Interviewer: How does a small helical protein grip a surface crowded with flexible, positively charged lysines and arginines? That is the problem posed by large ribosomal subunit protein eL38.

The target is: MMHPQKFVQSRPFSPLARGTWSSRTSNKMPRKIEEIKDFLLTARRKDAKSVKIKKNKDNVKFKVRCSRYLYTLVITDKEKAEKLKQSLPPGLAVKELK

The starting 75-residue minibinder is: PSALEIAEELIYDYAMASPENARRYERVIDRAARSPAGRRLLARAFDRVLARTGGSDEDDERILRRFFRRVRAAQ

In silico complex, binder last:
Amino acid sequence: MMHPQKFVQSRPFSPLARGTWSSRTSNKMPRKIEEIKDFLLTARRKDAKSVKIKKNKDNVKFKVRCSRYLYTLVITDKEKAEKLKQSLPPGLAVKELK
Amino acid sequence: PSALEIAEELIYDYAMASPENARRYERVIDRAARSPAGRRLLARAFDRVLARTGGSDEDDERILRRFFRRVRAAQ
């Protein structure tokens, strides 16, 4: 009497039900950020204190420090990195490290 | 900003520094580490930085752990 869906069946059958809620909302954002829009959302948090930017040979790293954690986005496209830098909240402290 | 916050910021900047700039940060940190109060402050700041940056950037974490071991060994 094998139930190959025993713990899988604890999931709803509908793909929408499994994907309708996200653990990526602001309080559970992974500290390694994968998307520019998620970095911008994080940088706009009320507890965001500063952003540091490091331009490397092959990428640009953006790090936003919040009250609890530091979040990092790595971008390889230098044009997209420059647009992100210009899109940061105007009241947020930004430091470019060399 | 408190002395602890200043030390944390210095350590974050060190982790991100280019190789050519890293020596400047190391000299500042090593100078602070010469006093017992400075060593205690740096140890506290390193612990906080590691806790806050864990999982966000493996390269920076490796640099931080290597330098932290050096500061501890100097006592």

Designer: All structures and binding outcomes here are computed, and none is measured. Each trial modifies the best design so far, the reference, and is compared with it. Substitutions always name binder residues.

Interviewer: Take E9R, D13I, S18D and S56V. Glu9 and Asp13 pair with target Lys52, Asp13 also with Lys95. Ser18 bonds to target Lys98's backbone, and Ser56 rests against target Arg31.

Designer: Predicted binding is far weaker, with no reliable placement. Removing two acids and adding a positive charge beside lysines probably contributes.

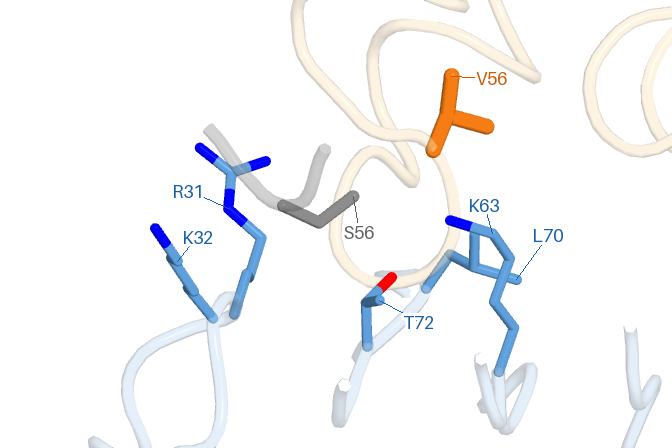
S56V is overlaid near target Arg31 and Thr72, with the old side chain gray, the new orange and target residues blue. Throughout, dashed lines are the polar contacts of just the one model drawn; the discussion ignores those that don't recur across predictions.

Interviewer: What about M16Y, G54Y and D57V? Met16 lies among target Lys52, Lys54, Lys63 and Leu97. Gly54's backbone bonds to target Arg31, and Asp57 pairs with target Lys61 and Lys63.

Designer: They are expected to hurt badly, and no convincing complex forms. Aromatic crowding or the lost charge could be responsible.

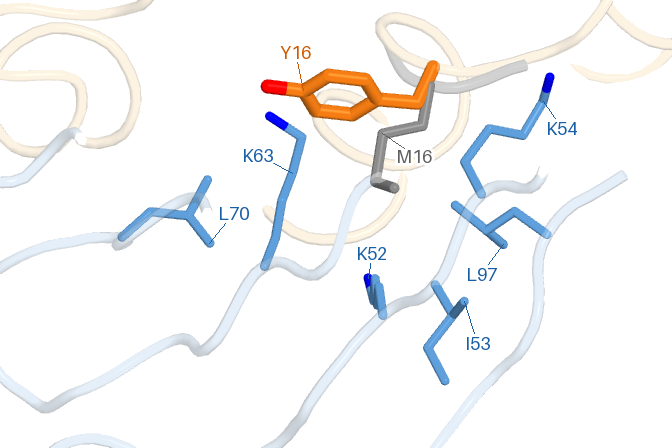
M16Y is overlaid near target Lys52, Lys63 and Leu97.

Interviewer: And S56D with D60E? Ser56 meets target Arg31, while Asp60, in helix 4, pairs with target Lys63.

Designer: Predicted affinity is much lower, and the placement uncertain. The contacts don't explain this, since both new charges look suitable.

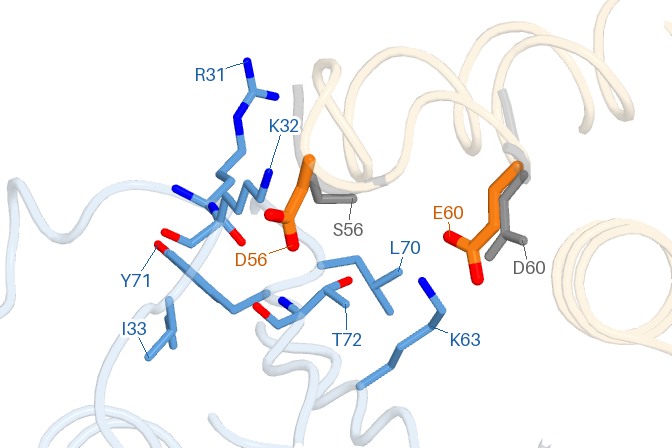
S56D and D60E are overlaid near target Arg31 and Lys63.

Interviewer: S56T and D57N alter the loop touching target Arg31, Lys61 and Lys63. What follows?

Designer: This variant is far less likely to bind, by the model, and has no clear docking position. Asparagine cannot form aspartate's salt bridges, though threonine's branching may also matter.

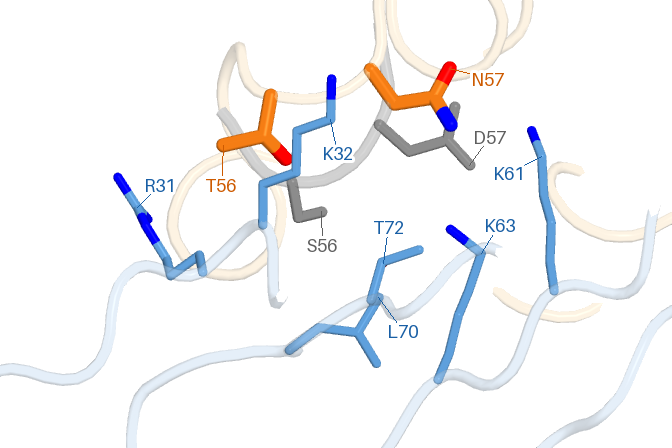
S56T and D57N are overlaid near target Arg31 and Lys61.

Interviewer: D13Q and M16Q replace helix 1's partners for target Lys52, Lys95 and Leu97.

Designer: The pair is predicted to be very damaging, leaving no dependable complex. Glutamine offers neither negative charge nor methionine's nonpolar tip, and either loss could count.

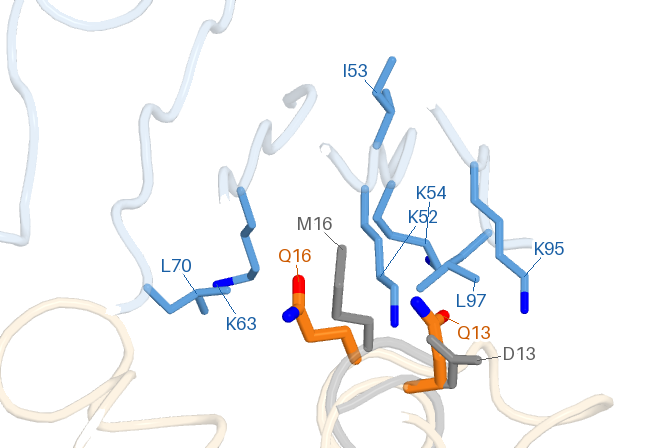
D13Q and M16Q are overlaid near target Lys52, Lys95 and Leu97.

Interviewer: How about M16L with N21V? Met16 sits among those lysines, and Asn21, in helix 2, bonds to target Lys98's backbone.

Designer: Predicted binding is stronger, making this the reference. Leu16 contacts target Lys52, Lys63 and Leu97, while Val21 only grazes target Lys98. Leucine plausibly suits the lysines' hydrocarbon stems, but neither substitution is isolated.

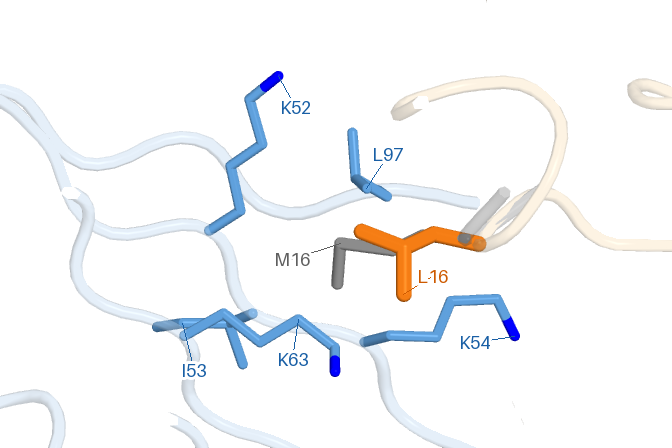
M16L appears beside target Lys52, Lys63 and Leu97.

Interviewer: Consider Y12A, L16Y, A51K and G55S. Tyr12 covers target Lys52 and Leu70, a turn from binder Leu16. Ala51's backbone bonds to target Arg31, which binder Gly55 skims.

Designer: Predicted affinity is far lower, without a credible placement. Tyrosine may crowd position 16, or the added lysine may repel target Arg31.

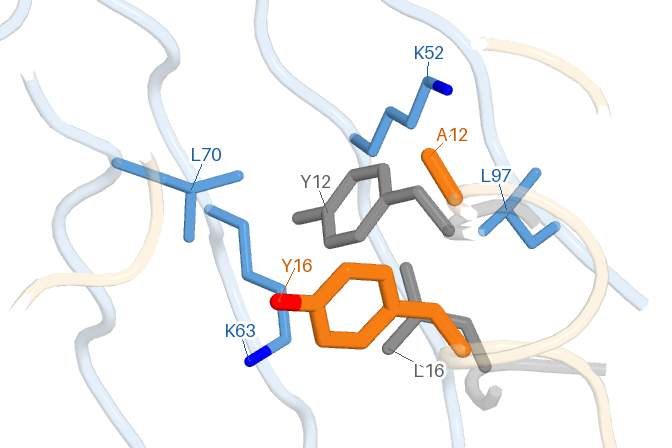
L16Y and Y12A are overlaid near target Lys52, Leu70 and Leu97.

Interviewer: And Y12E, L16M, T53G and F68R? Tyr12 and Thr53 touch target Leu70, Leu16 lies against target Leu97, and Phe68 has no lasting partner.

Designer: The set is predicted to be advantageous and carries forward. The binder shifts: Glu12 pairs with target Arg65, Met16 reaches target Lys54 and Ser56 meets target Lys32. Two backbone bonds to target Arg31 and Asp57's bridge to target Lys63 disappear. The added acid may help, but credit cannot be assigned.

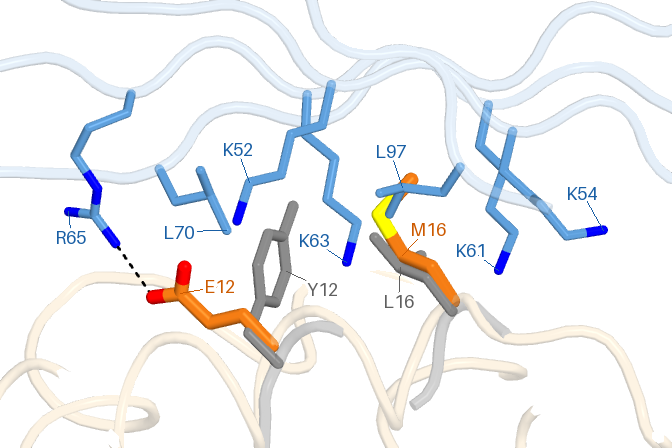
L16M and Y12E appear near target Lys54 and Arg65, with the old binder superimposed.

Interviewer: F46D and D47E change helix 3 residues that make no consistent target contact.

Designer: Predicted binding is much weaker, with no trustworthy complex. Interface contacts offer no explanation; swapping phenylalanine for a charge might destabilize the binder's fold.

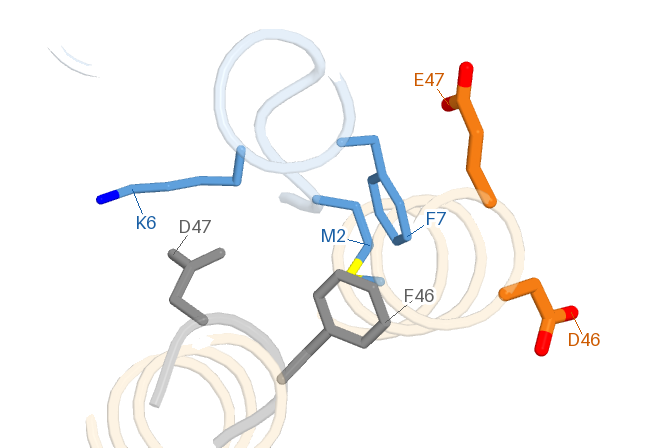
F46D and D47E are overlaid with target Met2, Lys6 and Phe7.

Interviewer: What of V21E, D47N, E61I and R68M? Val21 brushes target Lys98, and the others lack steady partners.

Designer: They are expected to hurt greatly. The binder moves, Glu21 leans on target Lys98, and Asn47 skims target Phe13. Binder Ser18 loses its backbone bond to target Lys98, which may contribute.

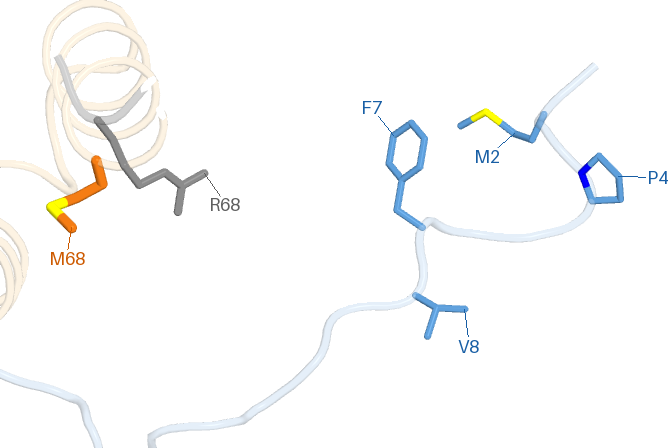
R68M appears with target Met2, Pro4 and Phe7.

Interviewer: Take F46L, R52V and S56Q. Phe46 has no regular contact. Arg52 lies against like-charged target Arg65 and bonds to the backbones of target Ser67 and Leu70. Ser56 meets target Arg31, Lys32 and Thr72.

Designer: Predicted affinity is higher, giving a new reference in a shifted position. Val52 touches target Tyr69 and keeps the Leu70 bond, while Gln56 bonds to the backbones of target Arg31 and Thr72. Binder Glu12 and Asp57 gain bridges to target Lys52 and Lys63, respectively. This trial alone cannot separate the causes.

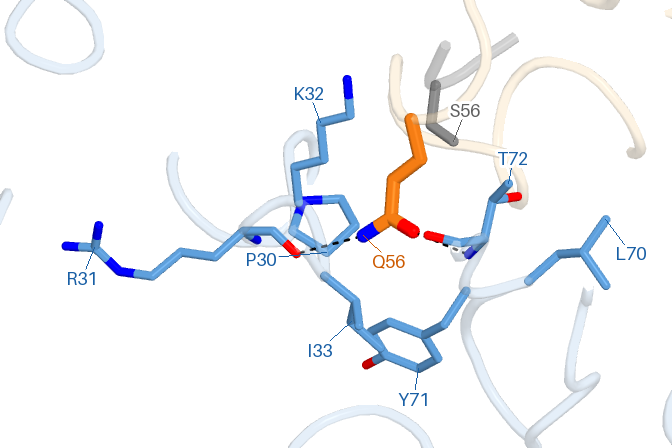
S56Q appears beside target Arg31, Tyr71 and Thr72.

Interviewer: V52R and Q56S undo two of those substitutions, at the contacts with target Tyr69, Arg31 and Thr72. What happens?

Designer: Predicted binding is stronger again, and this becomes the reference. Arg52 lies along target Arg65, Tyr69 and Leu70, Ser56 bonds to target Thr72, and binder backbones 51 and 52 bond to target Arg31. Only F46L separates this design from the reference before valine and glutamine entered, so it earns that net gain, perhaps through better helix packing.

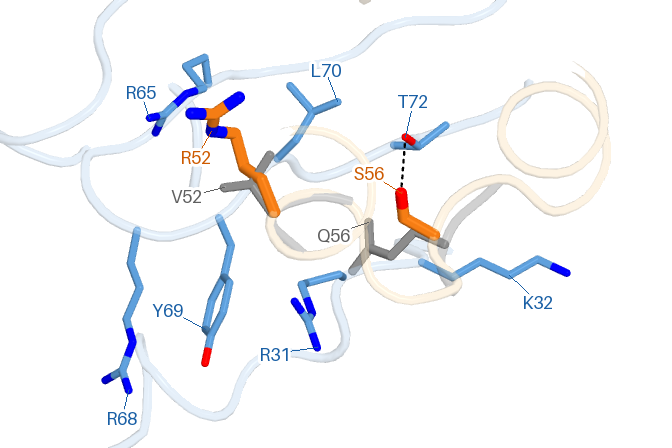
V52R and Q56S appear beside target Arg31, Tyr69 and Thr72.

Interviewer: And R52K, G53N, D57F and D60L? Arg52 holds those contacts, Gly53 grazes target Arg31 and Leu70, and both aspartates pair with target Lys61 and Lys63.

Designer: By the model, this is much less likely to bind, and it finds no definite position. Stripping both acids from that lysine pair is a plausible cause.

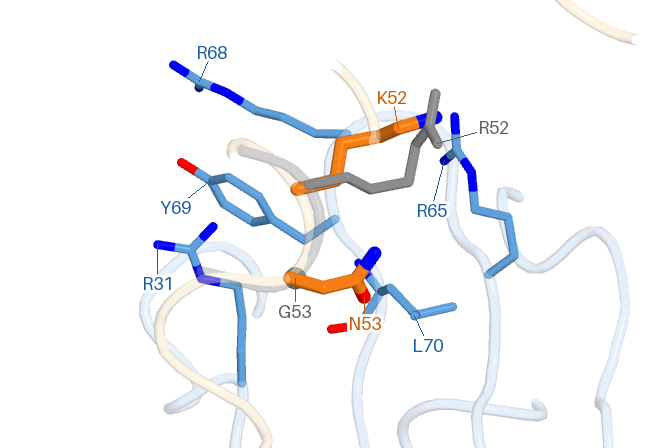
R52K and G53N are overlaid near target Arg31, Arg65 and Leu70.

Interviewer: How do D13R, M16W, A51L and R52A fare? Asp13 and Met16 engage target Lys52 and Leu97, while Ala51 and Arg52 bond to target Arg31.

Designer: They are predicted to be severely damaging, with no reliable arrangement. Charge reversal and tryptophan's bulk are both suspects.

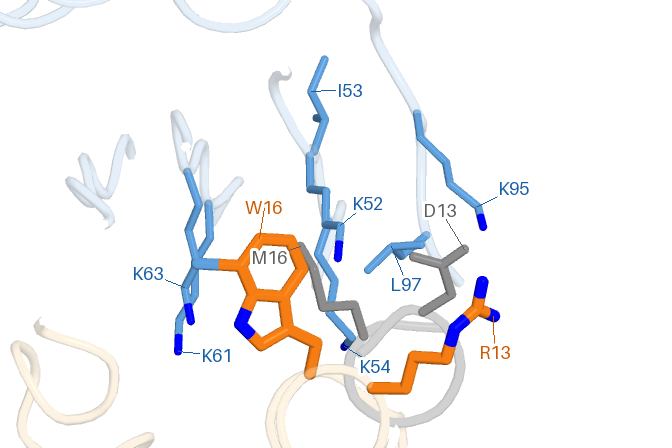
D13R and M16W appear near target Lys52, Lys95 and Leu97.

Interviewer: Consider E12W, A17D and G54W. Glu12 pairs with target Lys52. In the loops, Ala17 brushes target Lys54 and Lys98, and Gly54 skims target Arg31.

Designer: Predicted affinity is far lower, and the docking unclear. The lost salt bridge may matter, as may replacing a flexible glycine with a large ring.

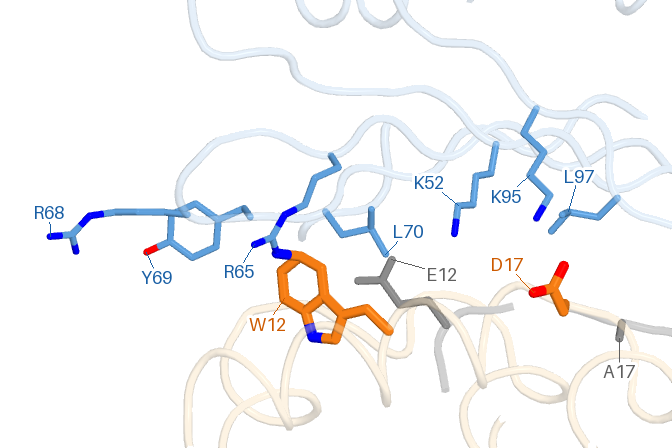
E12W and A17D appear near target Lys52, Arg65 and Leu97.

Interviewer: What about A51S, R52Q, S56A and D60A? The first three positions contact target Arg31, and Asp60 bridges target Lys61 and Lys63.

Designer: They are predicted to be tolerated, ranking about level, so the reference stays. Gln52 keeps both backbone bonds and hydrogen-bonds to target Arg65. Ala60 hardly reaches target Lys63, but binder Asp59 picks up target Lys61, possibly compensating.

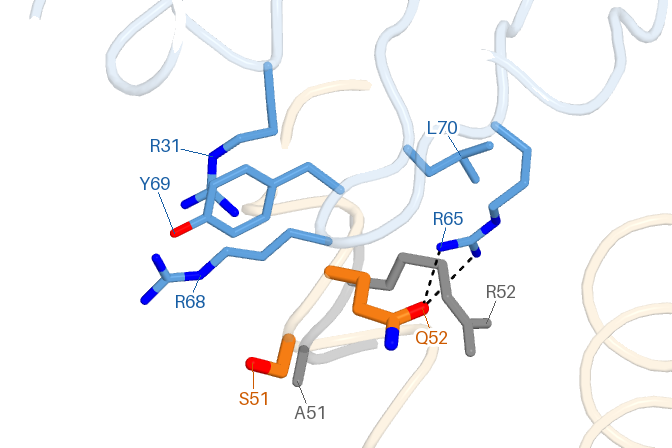
A51S and R52Q appear beside target Arg31, Arg65 and Leu70.

Interviewer: And R52E with S56G? Arg52 neighbors target Arg65 and bonds to target Leu70, while Ser56 bonds to target Thr72.

Designer: Predicted binding is weaker. Glu52 bridges to target Arg65 and Gly55 bonds to target Thr72, but the backbone bonds from binder 52 to target Leu70 and binder 51 to target Arg31 vanish. Their loss, or a looser loop, may outweigh the new charge pair.

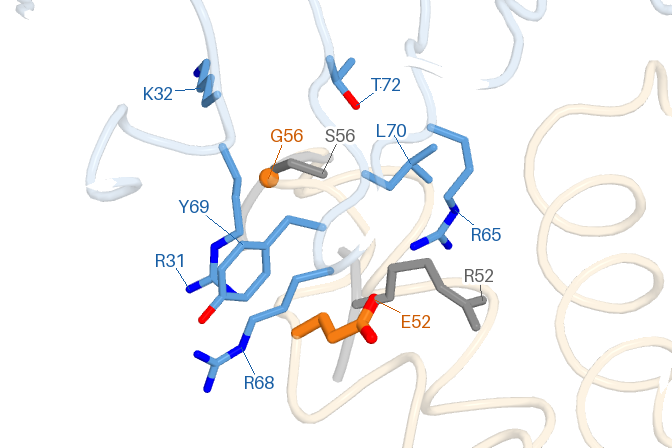
R52E and S56G appear beside target Arg65, Leu70 and Thr72.

Interviewer: Which design ranks highest overall?

Designer: The one carrying Y12E, N21V, F46L, T53G and F68R. Its interface is confidently modelled, and its predicted binding is far stronger than the start's.

Its sequence is: PSALEIAEELIEDYAMASPEVARRYERVIDRAARSPAGRRLLARALDRVLARGGGSDEDDERILRRFRRRVRAAQ

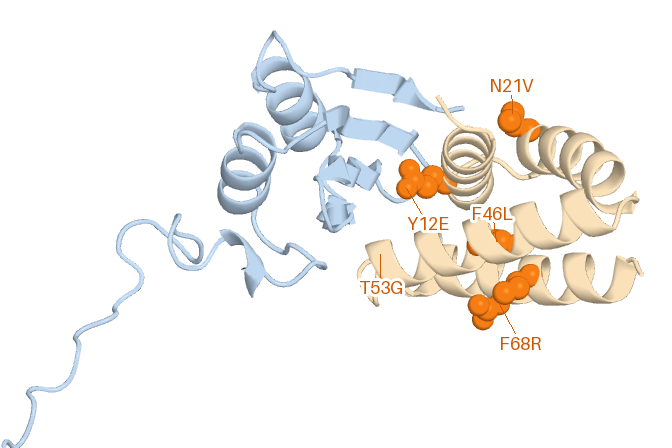
The final complex shows the target pale blue and the binder pale orange, with side chains that differ from the start as orange spheres.

Interviewer: So what does this target want from a binder?

Designer: The predictions favor acids facing its lysines: binder 9, 12 and 13 around target Lys52, and binder 57 at target Lys61 and Lys63, supported by 59 or 60. Binder 16 suits methionine or leucine. Backbone bonds from binder 18 to target Lys98 and binder 52 to target Leu70 persist in every reference, with arginine, valine or glutamine workable at 52. Serine serves at 56, where alanine and glutamine also fit, and leucine is favored at 46 despite making no steady contact.

The predictions disfavor positive charges at 9 or 13, aromatics at 16 or 54, losing the acid at 57, and charge at 46. These warnings are inferences, because each of those substitutions comes bundled with others.